# Tuning a nanobody against a bacterial nucleotidyl transferase domain

The target, a bacterial polymerase nucleotidyl transferase domain-containing protein: MKVNGTLAISDGALEAFCRKWKIQEFALFGSVLRDDFGPDSDVDVLVSFQPGAEWDLFDVVDMQNELATVFGRKVDLFDRGAVEQSRNPFRRRGILRNARVVYARG

The starting nanobody: QVQLQESGGGLVQAGGSLRLSCVASGRTIRDDIMVWFRQAPGKERKFVAAIYGSRTAYAESVKGRFTISRDNAKNTVHLQMNSLKPEDTAVYYCHSYDVEDVRYYWGKGTQVTVSS

Folding the sequences together gives this model.
């Protein structure tokens, strides 16, 4: 799929990643959705996990490593549950209201 | 306000050693996951090593040669790189995750060049 004017990713690679890591929804947010996205910009992703997924912070590192291959650049992965529990309401709203879903399990 | 600053990169001959440091300012990194990534010219950024508490993890290509460590008193993470190879040539980036504010921080990177 074409993510923005300069970035496209394999739908198959994204689907394989989401199935492997038990992703319920995969969304993009931040600069990847804006005109200021450049060659060195990070990709910010927001994910929710299927019930029963038990991933630790080291699993998150592994997920980010795999996503860097899919996107061809730095990826910062955010768990939706953790975002919803954040004590920073501006950060919470900025992420949750501006995310674009690109994969959802049917 | 939060900054990660890498240092200790440079030019070294194969078989040599370097010690990278990542000093954090603006917050305490004791409870963060701290990660080293590297990016060779024209290549994707790749995981090198991570530390969280006493737990560490390494990419297979660096196991036995690289050691990640943390000095909480100096708010610093280190990467000791021994037995360096030309394929270790890359920009090395420090990375942290702030669980409480749901933010990632990246350093600007430090160049490591290993000549044969």
């Amino acid at each position: 799929m074409k993510v923005n004017g300069t970035l496209a990713i394999s739908d198959g690679a994204l689907e394989a990643f989401c199935r492997k890591w038990k992703i319920q929804e995969f969304a993009l947010f931040g600069s990847v959705l804006r005109d200021d996205f450049g060659p060195d910009s990070d990709v910010d992703v927001l994910v929710s996990f299927q019930p029963g997924a038990e991933w630790d912070l080291f699993d998150v590192v592994d997920m980010q490593n795999e996503l860097a291959t899919v996107f061809g650049r730095k990826v910062d992965l955010f768990d939706r549950g953790a975002v919803e529990q954040s004590r920073n309401p501006f950060r919470r709203r900025g992420i949750l209201r501006n995310a674009r879903v690109v994969y959802a399990r049917g | 306000q939060v900054q990660l600053q890498e240092s200790g990169g440079g030019l070294v001959q194969a078989g040599g050693s370097l010690r990278l440091s990542c000093v954090a300012s603006g917050r305490t990194i004791r409870d963060d996951i701290m990660v080293w990534f590297r990016q060779a010219p024209g290549k994707e950024r790749k995981f090198v090593a991570a530390i969280y508490g006493s737990r560490t993890a390494y990419a297979e290509s660096v196991k036995g040669r690289f050691t990640i460590s943390r000095d909480n008193a100096k708010n610093t993470v280190h990467l000791q790189m021994n037995s360096l190879k030309p394929e270790d040539t890359a920009v090395y980036y420090c990375h942290s995750y702030d669980v409480e504010d749901v933010r990632y921080y990246w350093g600007k990177g430090t160049q490591v060049t290993v000549s044969s």

Residues are numbered sequentially along each chain, not by an antibody scheme. All structures and outcomes here are predictions, with no measured affinities behind them.

The site centred on a target helix bearing hydrophobic L57, F58 and V61 and polar Q64. Nearby lay a target strand, D76 to F78, and charged residues including D56, D62 and R91. The nanobody's CDR1 and CDR2 covered the hydrophobic patch, CDR3 reached the strand and R91, and its framework lay along the rest of the helix.

## 1. Positions 51, 56 and 104

I51->V/T56->A/Y104->F ranked lower than the starting design. In CDR2, I51 and T56 had only grazed target F58, whereas Y104 in CDR3 had hydrogen-bonded to target Q64 and the L77 backbone. Phenylalanine lacks a polar group, which may have mattered, but the variant yielded no reliable pose to check.

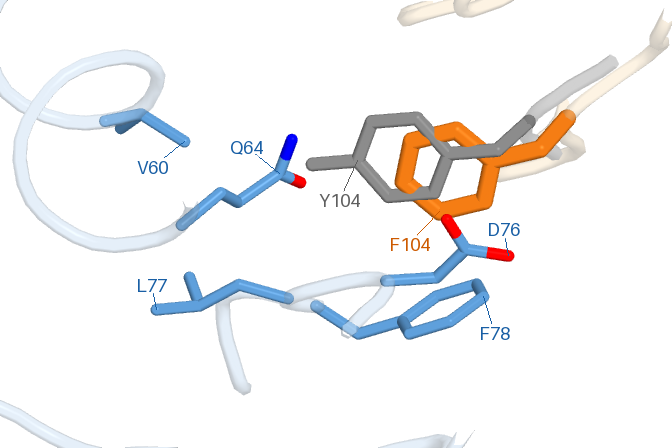
Y104->F beside target Q64, D76, L77 and F78, with the old side chain gray, the new one orange and target residues blue. The close-ups each come from a single predicted structure, whose polar contacts are dashed; the text counts only contacts that most of the models share.

## 2. Positions 51, 57 and 104

I51->V/A57->K/Y104->W came out far ahead in the prediction and became the running best. V51 still only brushed target F58. In CDR2, K57 kept alanine's contact with F58 and added a salt bridge to target D62. W104 preserved the hydrogen bonds to target Q64 and L77, while its larger ring reached V60 and V61. Either gain could have helped.

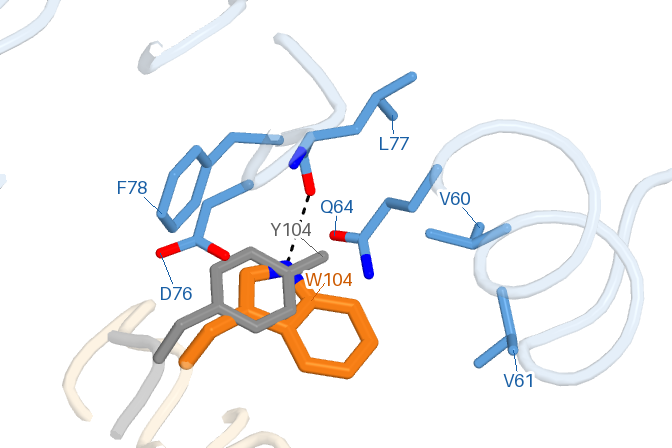
Y104->W among target V60, V61, Q64, D76, L77 and F78.

## 3. Positions 52, 55 and 97

Y52->T/R55->Q/Y97->F ranked far below the running best. In CDR2, the shorter T52 lost target L57, and neutral Q55 gave up the salt bridge to target D56. F97 in CDR3 also lost L57, though it kept target F78. Thinner coverage of L57 was a plausible cause, but the three effects could not be separated.

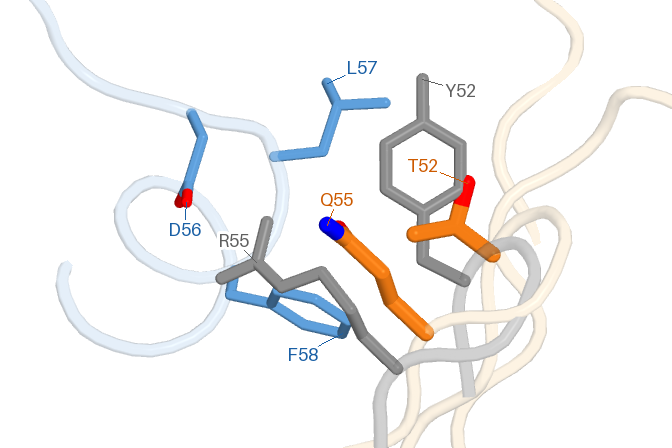
Y52->T and R55->Q near target D56, L57 and F58.

## 4. Positions 33, 55 and 97

I33->H/R55->K/Y97->S was computed to be strongly unfavorable. I33 in CDR1 had rested against target L57 and F58, and Y97 against L57 and F78. Both replacements were more polar and probably suited these surfaces less well, while K55 retained a positive charge. No dependable pose emerged, so the explanation remained tentative.

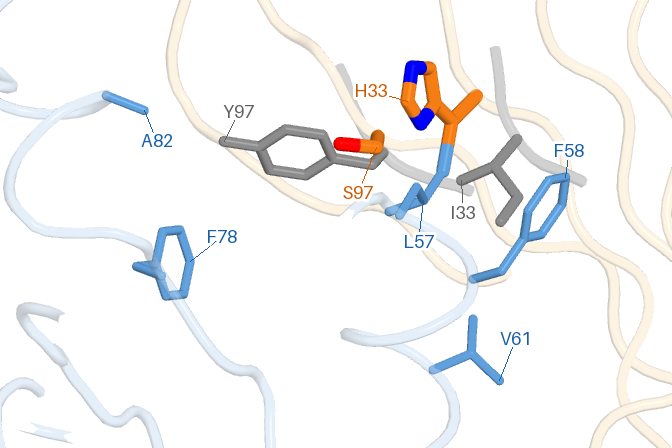
I33->H and Y97->S with target L57, F58, V61, F78 and A82.

## 5. Position 104

W104->Y, a reversion, fell far behind in the prediction. Tyrosine still hydrogen-bonded to target Q64 and L77 but no longer reached V60 or V61, and framework F37 also lost target V61. This single mutation showed that tryptophan mattered in the running best, probably because its two fused rings filled more of the space between helix and strand.

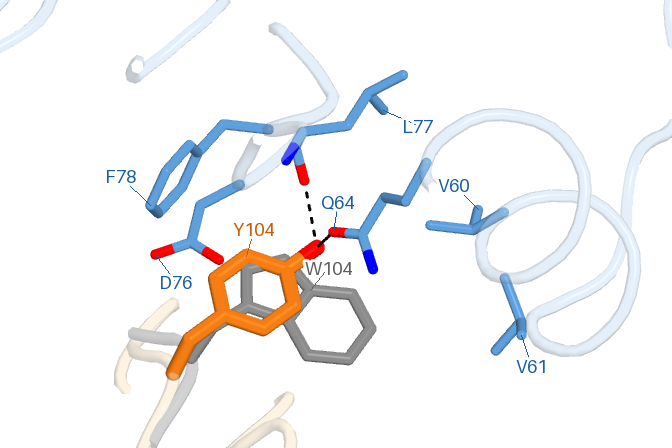
W104->Y facing target V60, V61, Q64, D76, L77 and F78.

## 6. Position 33

I33->Y ranked much lower. Tyrosine kept target L57 and F58, hydrogen-bonded to their backbone and also touched V61, so local contacts did not explain the result. Farther away, framework K46 and F47 lost hydrogen bonds to target T69 and N65. The bulkier ring may have shifted how the nanobody sat.

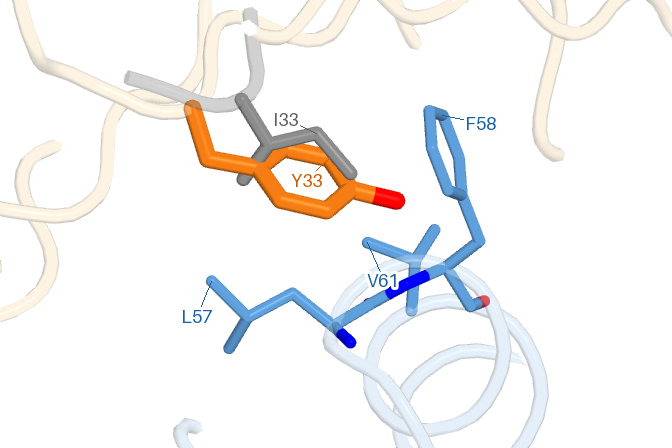
I33->Y against target L57, F58 and V61.

## 7. Position 52

Y52->T alone came out behind in the prediction. Threonine touched target F58 but not L57, and the framework hydrogen bonds from K46 and F47 again disappeared. Reach therefore seemed useful here. The penalty was smaller than in design 3, suggesting that R55->Q, Y97->F or both had added to that loss.

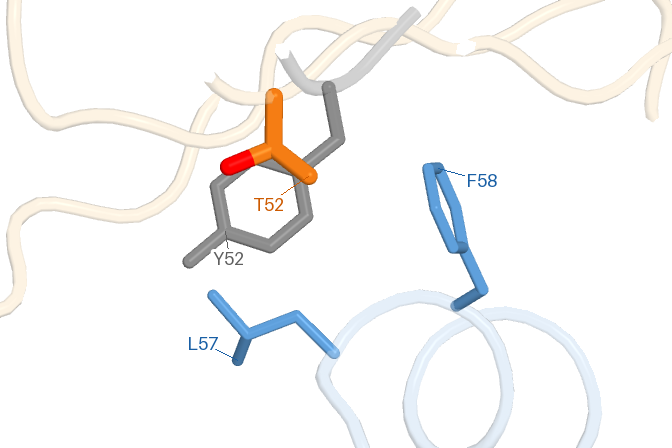
Y52->T next to target L57 and F58.

## 8. Position 103

R103->E was computed to be favorable and was carried forward. In CDR3, arginine had placed a positive charge against target R91. Glutamate kept the packing and formed a salt bridge, so replacing repulsion with attraction was the likely benefit. Nearby, binder E100 gained a salt bridge to target R87, while binder D101 lost a hydrogen bond to target N88.

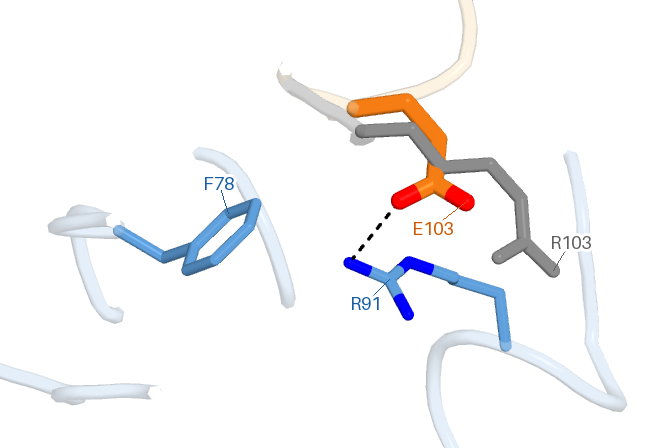
R103->E with target F78 and R91.

## 9. Positions 52, 57 and 104

Y52->G/K57->Y/W104->F ranked far lower than the new running best. Glycine removed the side chain covering target L57 and F58, tyrosine removed the charge paired with target D62, and phenylalanine offered a smaller ring without a hydrogen-bond donor. Any of these could have hurt, and the complex could not be modelled with confidence.

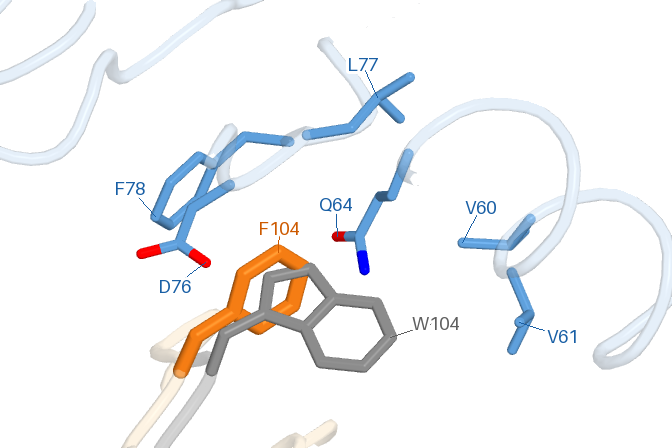
W104->F amid target V60, V61, Q64, D76, L77 and F78.

## 10. Positions 100, 103 and 104

E100->D/E103->I/W104->Y came out well behind in the prediction. The shorter D100 lost its salt bridge to target R87, and uncharged I103 lay against target R91 without pairing with it. Y104 again failed to reach target V60. Given design 5, that reversion probably contributed, so the cost of the two lost salt bridges was unclear.

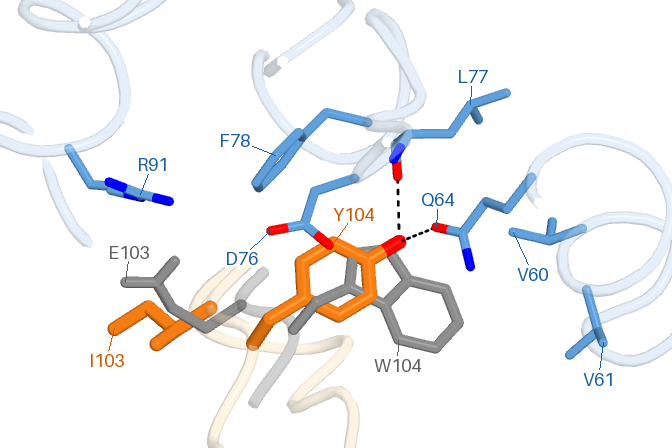
W104->Y and E103->I near target V60, V61, Q64, D76, L77, F78 and R91.

## 11. Positions 52 and 103

Y52->R/E103->D ranked higher and became the running best. R52 touched both target L57 and F58, as tyrosine had, suggesting that a long side chain could substitute for an aromatic ring. D103 maintained the salt bridge to target R91. With no new contacts to explain the gain, neither mutation could be credited alone.

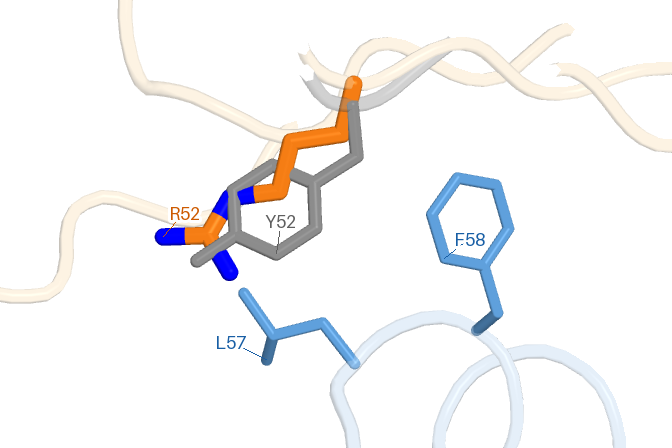
Y52->R alongside target L57 and F58.

## 12. Positions 51, 57 and 95

V51->I/K57->Y/H95->Y was computed to be highly unfavorable. Position 51 had had little contact with the target, but K57 had paired with target D62, and H95 in CDR3 had hydrogen-bonded to target Q64. Losing the charge or crowding Q64 might have been responsible, though no trustworthy pose was obtained.

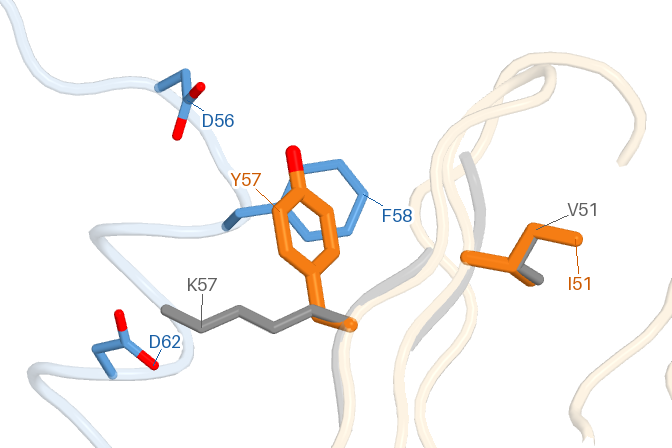
K57->Y and V51->I, overlaid on the earlier design's pose, near target D56, F58 and D62.

## 13. Position 55

R55->T ranked about level with the running best, which was retained. Threonine still touched target F58 but made no salt bridge to D56. That pair apparently contributed little overall, as can happen when water competes for charged groups.

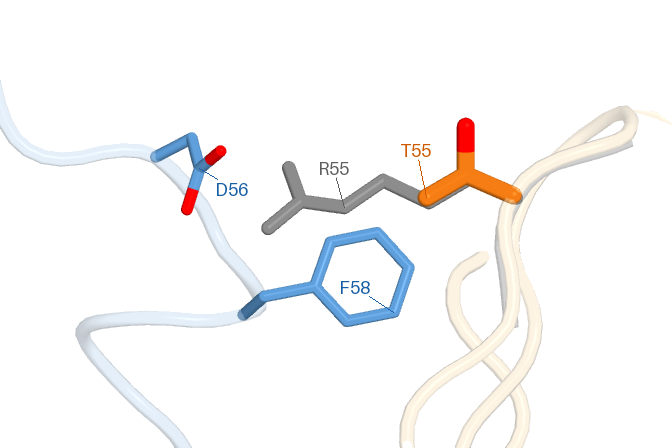
R55->T beside target D56 and F58.

## 14. Position 95

H95->S ranked far lower. Serine lost the hydrogen bond to target Q64 and made no lasting contact of its own. Binder F37 also lost target V61 and N65, and W104 lost target V60. Histidine thus appeared to support its neighbours' packing as well as supplying a polar contact.

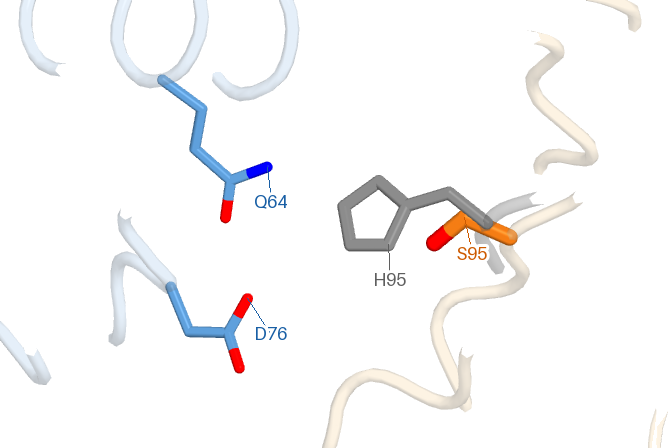
H95->S near target Q64 and D76.

## 15. Positions 35, 55 and 57

V35->I/R55->Y/K57->R finished far behind in the prediction. R57 preserved the salt bridge to target D62, while Y55 kept target F58 but lost the D56 pairing, which design 13 had suggested was dispensable. In CDR1, I35 scarcely met target V61 despite being larger, and framework F37 traded target V61 and N65 for K74. Disturbed packing on the helix was a possible cause, though no mutation was isolated.

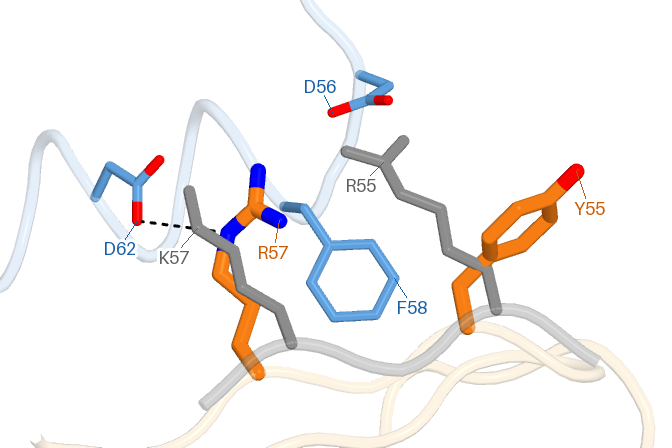
K57->R and R55->Y around target D56, F58 and D62.

## 16. Positions 52 and 57

R52->S/K57->S was computed to be markedly unfavorable. Both serines touched target F58, but S52 lost L57 and S57 lost the salt bridge to D62. Binder W104 also lost target V61. Contact with F58 alone seemed insufficient, although the two mutations' shares were unknown.

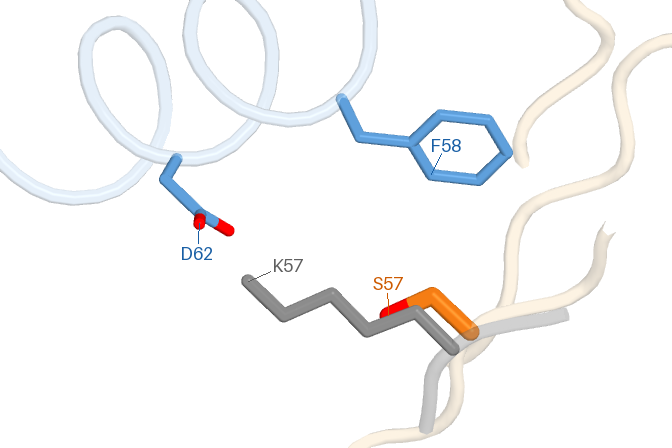
K57->S with target F58 and D62.

## The resulting nanobody

Design 11 was the overall best, carrying I51->V/Y52->R/A57->K/R103->D/Y104->W. It ranked far above the start, with a confidently predicted interface.

Its sequence: QVQLQESGGGLVQAGGSLRLSCVASGRTIRDDIMVWFRQAPGKERKFVAAVRGSRTKYAESVKGRFTISRDNAKNTVHLQMNSLKPEDTAVYYCHSYDVEDVDWYWGKGTQVTVSS

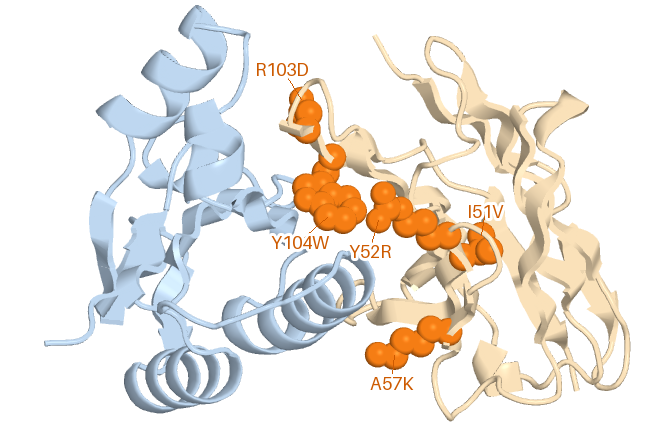
The whole final complex, with the target pale blue, the nanobody pale orange and side chains differing from the start as orange spheres.

## What the target asked of a binder

The predictions favored tryptophan at binder position 104, spanning target V60, V61 and F78 while hydrogen-bonding to Q64 and L77, with H95 also engaging Q64. Over target L57 and F58, they favored isoleucine at binder position 33 and a long side chain, arginine or tyrosine, at 52. Binder V35 and Y97 completed the hydrophobic cover, although neither was tested alone.

Around this core, the predictions favored an acidic residue at binder position 103, facing target R91. Lysine at 57, paired with target D62, accompanied the best designs but was never isolated. The salt bridge from binder position 55 appeared optional.

The choices to avoid, by these predictions, were smaller rings at 104, short side chains at 52, serine at 95, tyrosine at 33 and a positive charge opposite target R91.